# Designing a nanobody against elongation factor Tu

A site made mostly of loops poses a mixed chemical problem. Its hydrophobic side chains need covering, while the backbone groups and charges between them need polar partners to replace any water they lose. A nanobody (VHH) faced such a site here, on a domain of elongation factor Tu from Pseudomonadota. All structures and binding effects were computed rather than measured.

Target sequence: MENIIATVEISIDVPDPKVSGVRTGYSPHHKFARIDWLASGKHVYDDTDVHYPGETLKAKIKFASWEHMRDSVGVGDHFEILENDRLIGHGVVDAIL

Starting nanobody: QVQLQESGGGLVQAGGSLRLSCAASGRTSSLSVMGWFRQAPGKEREFVAAIILAGGAAKYVDSVKGRFTISRDNSKNTVYLEMNSLKPEDTAVYYCGALDDDDYSITSEGFYAYWGQGTQVTVSS

Structure prediction before any mutation:
Amino acid sequence: MENIIATVEISIDVPDPKVSGVRTGYSPHHKFARIDWLASGKHVYDDTDVHYPGETLKAKIKFASWEHMRDSVGVGDHFEILENDRLIGHGVVDAIL
Amino acid sequence: QVQLQESGGGLVQAGGSLRLSCAASGRTSSLSVMGWFRQAPGKEREFVAAIILAGGAAKYVDSVKGRFTISRDNSKNTVYLEMNSLKPEDTAVYYCGALDDDDYSITSEGFYAYWGQGTQVTVSS
């Protein structure tokens, strides 16, 4: 179902932190270095709580365009998490599922 | 509909410490962020520190990192700024600000909806 497991940080150290937080179902864009377009993906966390800037989380992520990106994503790859042009945080791929 | 009252300012020697408090009253349930800004004579108001009330994460301007700590007591609707290792360049009027429930920059004074009247901090050399 989900394509990767990642460690993600919802960052306080960005120009415009996501003060309202995130929860399972959060569907931002992701920027990987080897992919020159933004990949939409849905996050699933280990709980049903709201998570706020400053937290580091384990997330499962399902990408809408996984078939177009899977060969360009590997364990240890870093990515940015964005809402349009607004930087929200970053992550690192822990596993390909 | 939200009132902010700062306290704790004063005169202190360089290297000393002060603790500022900002108590919020009124319709405080809508507040998402509280923070501190400061204004030295002849300068614009600048960001110092802010705290996200729900999660407790804090952001600081680089010049105060490691010296200042912002904290909150949600049961008292109060935030604190502990200022250690004070320097003459920290001399300013310190203003408490509050941001209601928007995903805007917490370092930009223009997005803060409520302000206190300020408390003077003077650091002598």

Residues are numbered sequentially along each chain, not by an antibody scheme. All three binding loops, or CDRs, met the target at the start. In CDR1, Val33 rested on target Val19. CDR2 covered target Ile12, Val19, Tyr52 and Pro53, and its Lys59 hydrogen-bonded to the target backbone. In CDR3, Asp103 formed a salt bridge with target Arg86, and Ile106 lay against target Pro17.

1. The first candidate carried Asp102→Glu in CDR3, where the aspartate grazed target Val19. The substitution left predicted affinity about the same. Glutamate kept the charge and reached far enough to lie against target Val19 and Ser20, but that contact apparently added little. The starting design remained the running best.

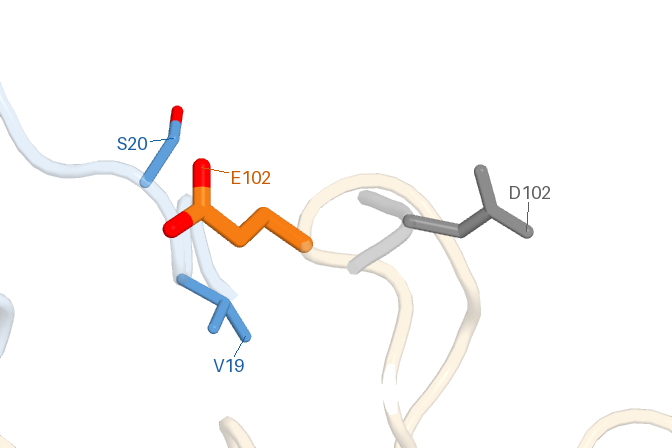
Asp102→Glu beside target Val19 and Ser20, with the old side chain in gray, the new one in orange and target residues in blue. Dashes in these pictures mark polar contacts in a single prediction; the description keeps to bonds found in a majority of the models.

2. Tyr104→Gly and Ser105→Lys changed CDR3 neighbors that both brushed target Asp16, with the serine also near target Pro15. For binding, the pair was predicted to be beneficial, and it joined the running best. Lys105 settled against target Asp16, and binder Asp102 gained a backbone-to-backbone hydrogen bond with target Ser20. A positive charge near aspartate may have helped, as may glycine's flexibility, but neither was tested alone.

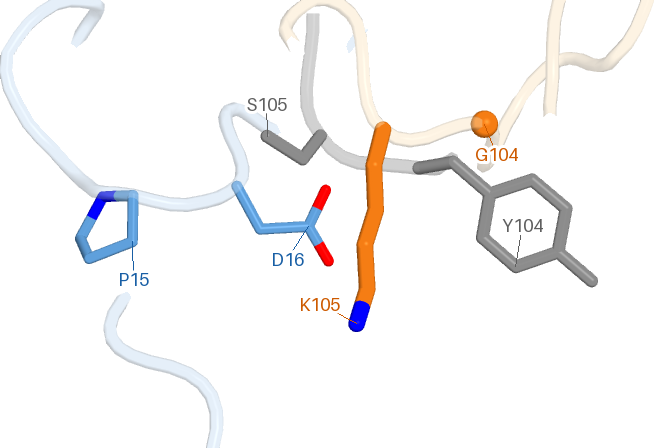
Tyr104→Gly and Ser105→Lys with target Pro15 and Asp16.

3. Ile52→Ser, Ala54→Ser and Ala58→Tyr came together in CDR2. The isoleucine had covered target Val19 and Pro53, Ala54 had leaned on target Tyr52, and Ala58 had skimmed target Ile12. The trio was expected to weaken the complex greatly and was dropped. No reliable binding arrangement emerged. Polar serines may have suited the hydrophobic surface poorly, though the bulky tyrosine could also have contributed.

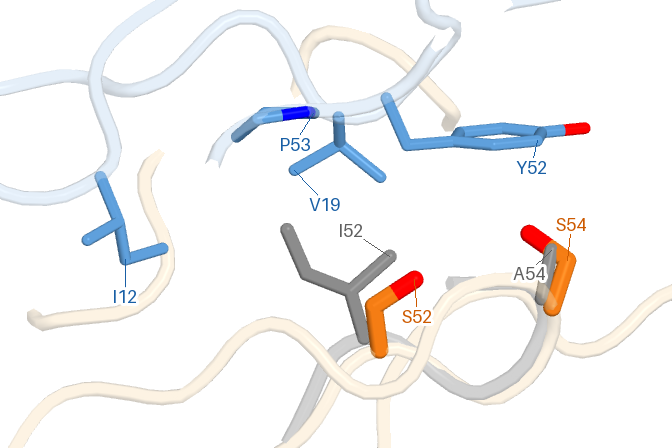
Ile52→Ser and Ala54→Ser, laid onto the earlier design's pose, with target Ile12, Val19, Tyr52 and Pro53.

4. Ser32→Trp in CDR1 accompanied Ala58→Val and Lys59→Tyr in CDR2. Ser32 and Ala58 had only glancing contact with target Val19 and Ile12, respectively, whereas Lys59 lay along target Ile12 and hydrogen-bonded to the backbone there and at Val14. Given these substitutions, the candidate was expected to fall far short of the running best. It could not be placed confidently and was discarded. Losing lysine's hydrogen bonds and adding bulk were both plausible causes.

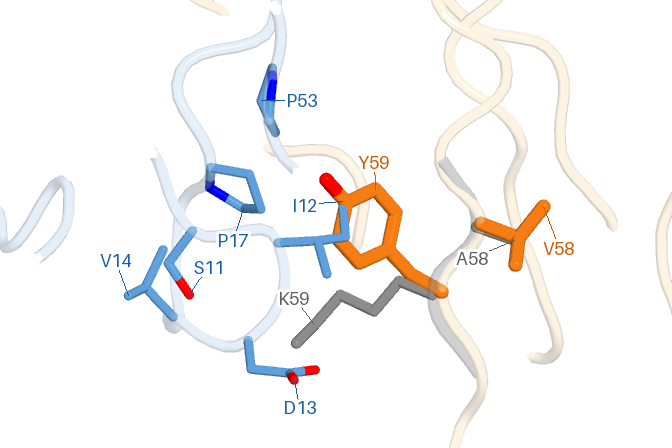
Lys59→Tyr and Ala58→Val, laid onto the earlier design's pose, near target Ile12, Val14, Pro17 and Pro53.

5. Ala57→Met lengthened a CDR2 side chain that sat against target Ile12. This alone lowered predicted affinity sharply, so alanine stayed. The nanobody's position on the target became uncertain. Methionine is also hydrophobic, which suggests that the trouble was size: there may have been room for little more than a methyl group.

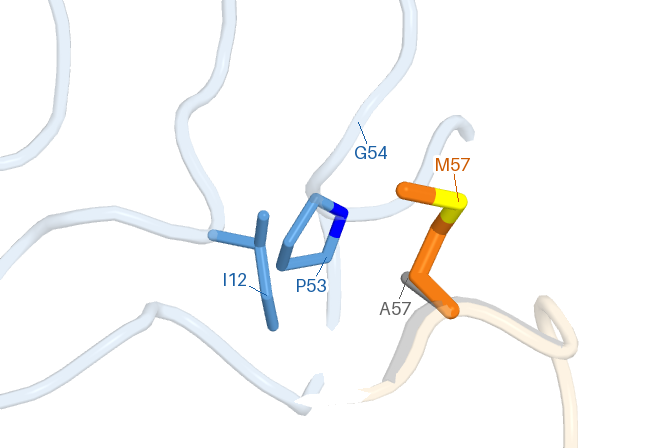
Ala57→Met with target Ile12, Pro53 and Gly54.

6. Ile52→Val in CDR2 was combined with Leu99→Pro and Asp102→Glu in CDR3. Ile52 had contacted target Val19 and Pro53, Leu99 had no consistent target partner, and Asp102 had both packing and a backbone hydrogen bond with target Ser20. For binding, the set was computed to be beneficial, and it was carried forward. Binder Val52 now met target Val19 and Tyr52, while Glu102 only grazed target Val19 and Ser20. Binder Asp103 gained a hydrogen bond to the target's Val19 backbone and contact with its Ser20. Ile106 reached target Val19, though Lys59 lost its packing against target Ile12. The loops seemed to have resettled, and no single substitution could be credited.

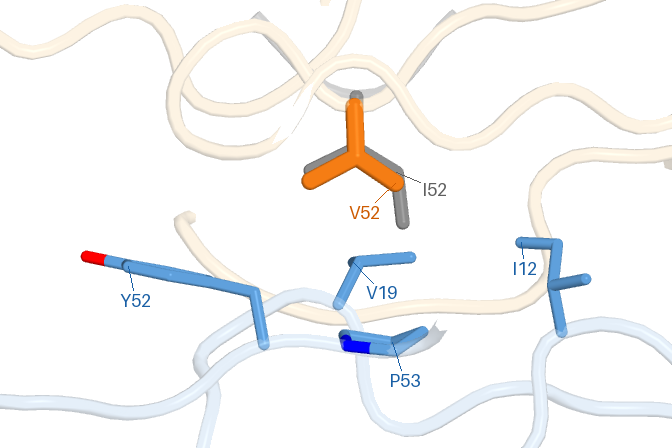
Ile52→Val among target Ile12, Val19, Tyr52 and Pro53.

7. Ser32→Asn altered a CDR1 residue that by now had no lasting contact with the target. It was expected to strengthen the complex, and the candidate became the running best. Asn32 hydrogen-bonded to the backbone of target Val19, probably because its amide could span a gap too wide for serine's hydroxyl.

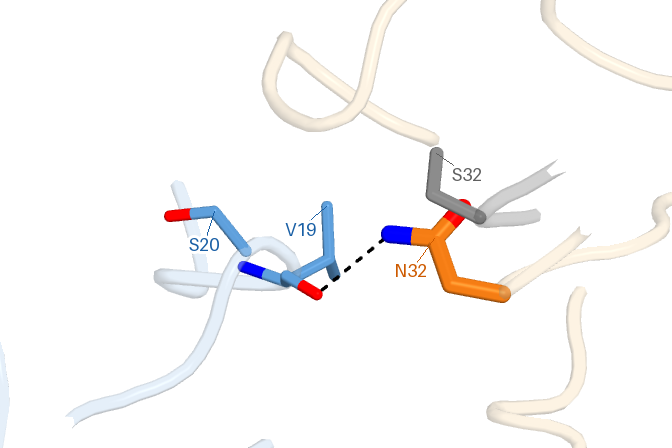
Ser32→Asn beside target Val19 and Ser20.

8. Ile106→Thr replaced the CDR3 side chain covering target Pro17 and Val19. With threonine there, the candidate was expected to bind less well than the running best and was set aside. Thr106 hardly reached either residue, and binder Glu102 lost the backbone bond to target Ser20 that the running best had regained. A shorter, more polar side chain likely made a poorer cover for this hydrophobic patch.

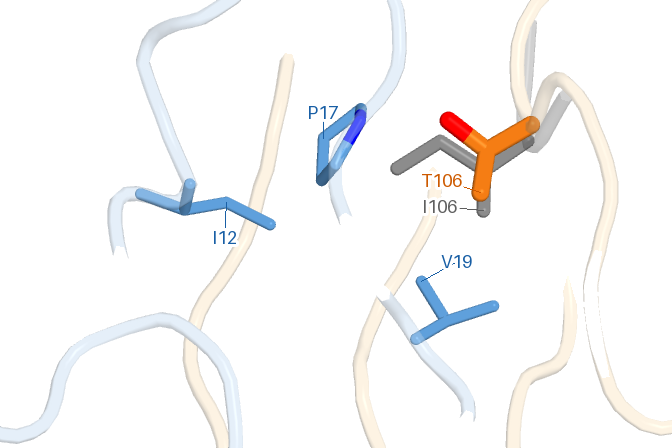
Ile106→Thr with target Ile12, Pro17 and Val19.

9. Gly55→Thr added a side chain at a CDR2 position with no stable target contact. The substitution raised predicted affinity and was kept. Binder Thr55 nestled against target Tyr52 and Glu55 and hydrogen-bonded to the backbone of target Pro53. With a methyl and a hydroxyl on one short branch, threonine seemed well matched to a spot offering both packing and a polar partner.

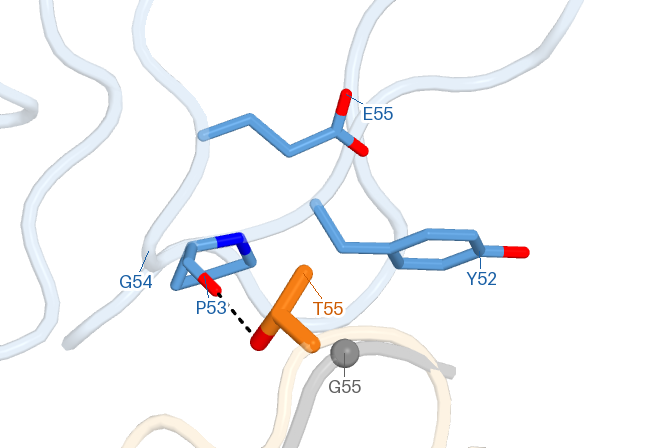
Gly55→Thr with target Tyr52, Pro53, Gly54 and Glu55.

10. Thr55→Leu exchanged that threonine, with its packing and its bond to target Pro53, for a larger hydrocarbon. For binding, this was predicted to be strongly detrimental, and threonine stayed. Leucine contacted target Tyr52, Gly54 and Glu55, but the hydrogen bond was gone. It may have crowded the site or shielded a backbone group from water without offering a replacement partner.

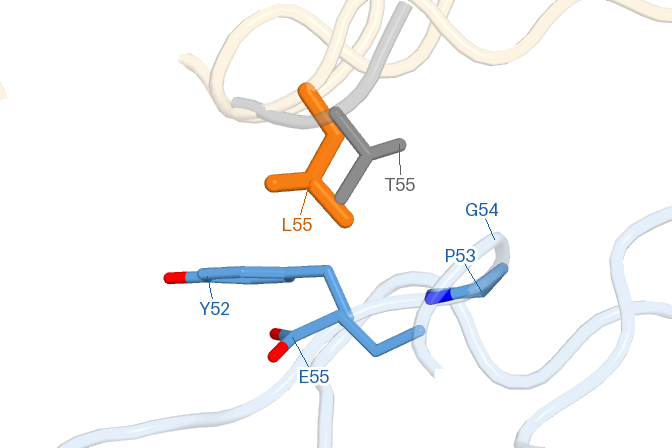
Thr55→Leu with target Tyr52, Pro53, Gly54 and Glu55.

11. Val33→Ala trimmed the CDR1 side chain resting on target Val19. It was expected to leave the complex about as stable as before and was not adopted. Alanine lost the contact, while binder Lys59 reached target Pro17 and Asp103 bonded to the backbone of target Ser20. Either those gains compensated or valine's contact had been worth little.

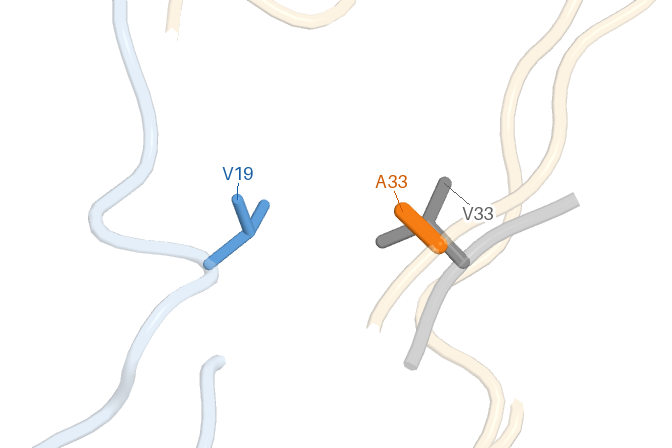
Val33→Ala beside target Val19.

12. Ala54→Pro in CDR2 came with Gly104→Pro and Lys105→Asn in CDR3. The alanine had leaned on target Tyr52, the glycine had skimmed target Asp16, Pro17 and Val19, and the lysine now only brushed target Pro15 and Asp16. The candidate was expected to roughly equal the running best, which stood. Binder Pro54 kept the tyrosine contact, Pro104 met target Val19, and Asn105 met target Asp16. The backbone of target Ser20 gained a bond to binder Asp103 and lost its bond to Glu102, so the changes may have canceled out.

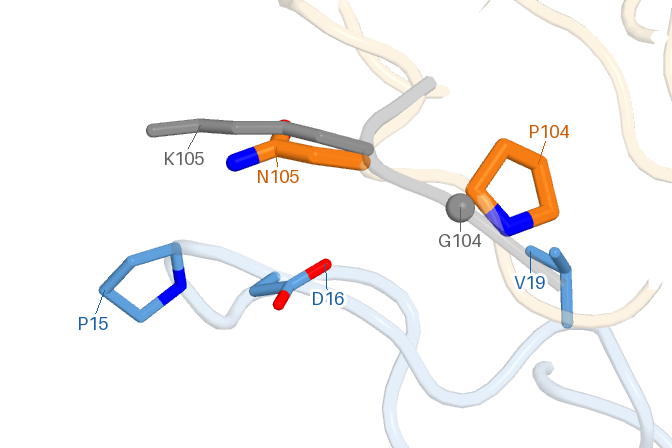
Gly104→Pro and Lys105→Asn with target Pro15, Asp16 and Val19.

13. Glu102→Leu removed the charge from a CDR3 residue whose backbone bonded to that of target Ser20. Predicted affinity was essentially unchanged, and glutamate stayed. Leucine lay against target Val19 and Ser20, and binder Thr55, Lys59 and Phe111 picked up packing contacts. However, binder Asn32 and Asp103 lost their bonds to the target's Val19 backbone, and Ala54 left target Tyr52. Packing was apparently traded for hydrogen bonding at no net gain.

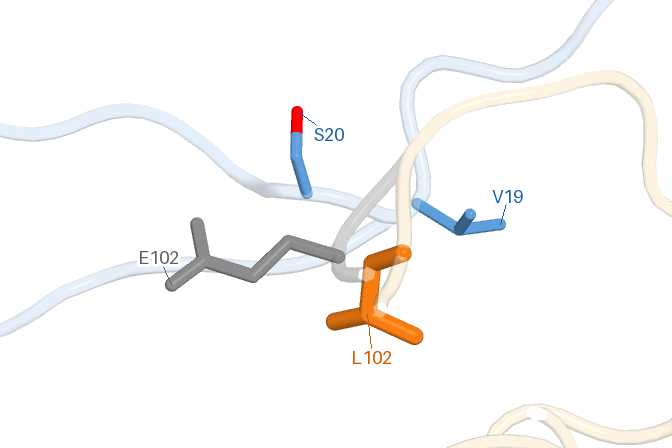
Glu102→Leu beside target Val19 and Ser20.

14. Val33→Tyr put an aromatic ring where the CDR1 valine touched target Val19. The computed effect on binding was detrimental, so valine remained. Tyr33 contacted target Val19 and Tyr52 and bonded to the former's backbone. Binder Asn32 switched its hydrogen bond from that backbone to target Tyr52, from which binder Ala54 and Thr55 both withdrew. The new ring probably made its contacts at its neighbors' expense.

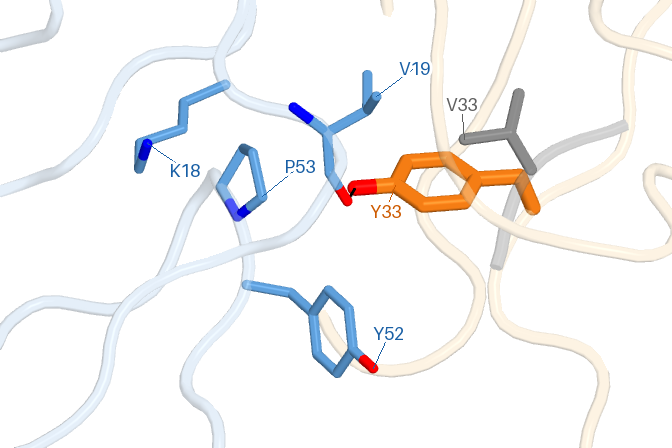
Val33→Tyr among target Lys18, Val19, Tyr52 and Pro53.

15. Thr55→Asn revisited the CDR2 residue that lay against target Tyr52 and Glu55 and bonded to the target's Pro53 backbone. It was expected to weaken the complex and was not kept. Asparagine preserved the hydrogen bond but lost the packing. Together with the glycine and leucine results, this suggested that threonine's advantage lay in doing both jobs.

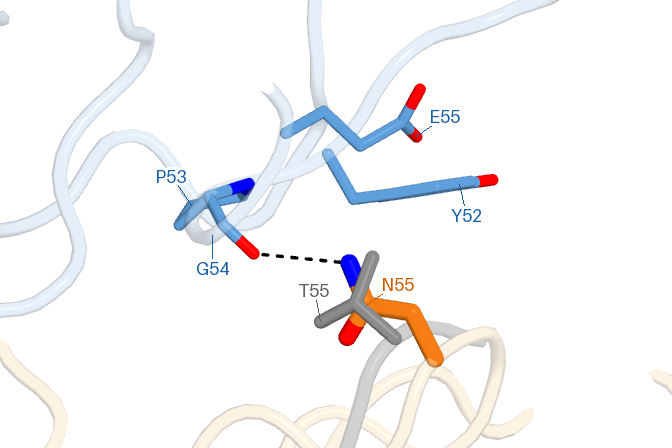
Thr55→Asn with target Tyr52, Pro53, Gly54 and Glu55.

16. Ala58→Ser added a hydroxyl to a CDR2 residue just within reach of target Ile12. Given this substitution, the candidate was expected to bind about as well as the running best, which was retained. Serine's contact was equally faint, and binder Lys59 lost the packing it had recovered against target Ile12. A small change at so peripheral a position seemed easy to absorb.

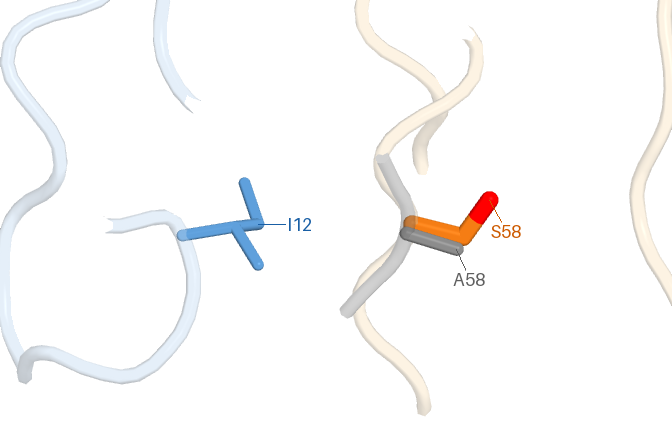
Ala58→Ser beside target Ile12.

17. Val52→Leu in CDR2 was joined by Gly104→Ile and Lys105→Arg in CDR3. The valine had rested on target Tyr52, while the other two had light contacts along the target loop between Pro15 and Val19. Together they cut predicted affinity steeply and were dropped. Leu52 met target Ile12, Val19 and Pro53, Ile104 stayed marginal, and Arg105 formed a salt bridge with target Asp16. Yet binder Asn32 and Glu102 lost their bonds to the target backbone, and Lys59 its packing against target Ile12. The added bulk may have shifted the loops, costing more than the salt bridge returned.

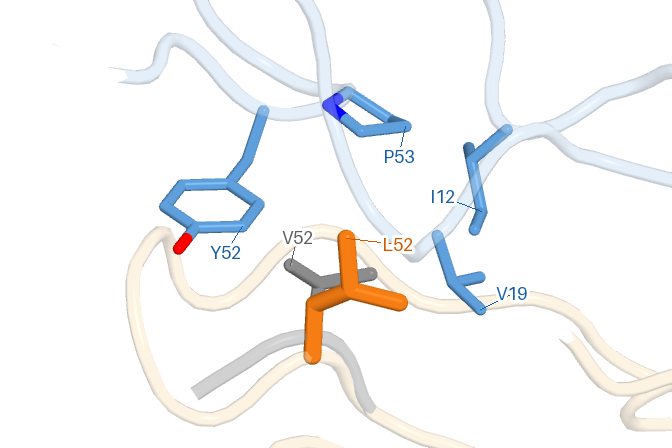
Val52→Leu among target Ile12, Val19, Tyr52 and Pro53.

18. Glu102→Val and Ile106→Lys changed CDR3, where the glutamate's backbone had bonded to target Ser20 and the isoleucine had covered target Pro17 and Val19. For binding, the pair was predicted to be highly detrimental, and neither was kept. No dependable structure of the complex resulted. A charge on the hydrophobic patch was a plausible cause, consistent with threonine's result at 106, but the valine's part could not be separated.

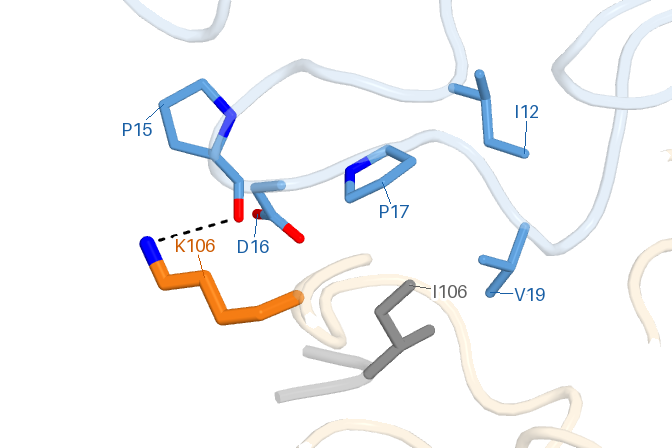
Ile106→Lys with target Ile12, Pro15, Asp16, Pro17 and Val19.

The best design overall was candidate 9, predicted to bind far better than the start and with a confidently modelled interface. It carried Ser32→Asn, Ile52→Val, Gly55→Thr, Leu99→Pro, Asp102→Glu, Tyr104→Gly and Ser105→Lys.

Final nanobody: QVQLQESGGGLVQAGGSLRLSCAASGRTSSLNVMGWFRQAPGKEREFVAAIVLATGAAKYVDSVKGRFTISRDNSKNTVYLEMNSLKPEDTAVYYCGAPDDEDGKITSEGFYAYWGQGTQVTVSS

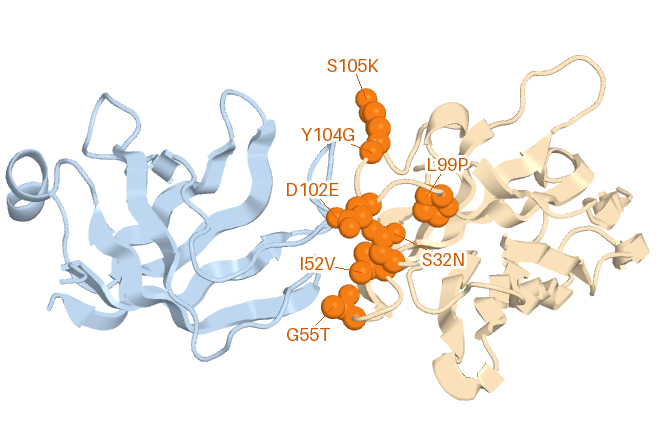
The whole final complex, with the target in pale blue, the binder in pale orange and side chains that differ from the start as orange spheres.

Against this target, the predictions favored compact side chains that hydrogen-bond to the loop backbone: asparagine at binder position 32 for target Val19, and threonine at 55, which reached target Pro53 while also packing. Around these they favored closely fitting hydrophobic residues, with isoleucine at 106 over target Pro17 and Val19, and alanine at 57 against target Ile12. Binder Val52 and Ala54 on target Tyr52, Lys59 at the target's Val14 backbone and Asp103 paired with target Arg86 also supported the modelled interface, although their individual worth was never isolated.

Binder position 102 tolerated aspartate, glutamate or leucine, 33 tolerated alanine, and 58 tolerated serine. The predictions argued against extra bulk at 33 or 57, a polar residue at 106, and a side chain at 55 that only packs or only hydrogen-bonds. New contacts generally brought no predicted gain when they cost the binder its hold on the target backbone.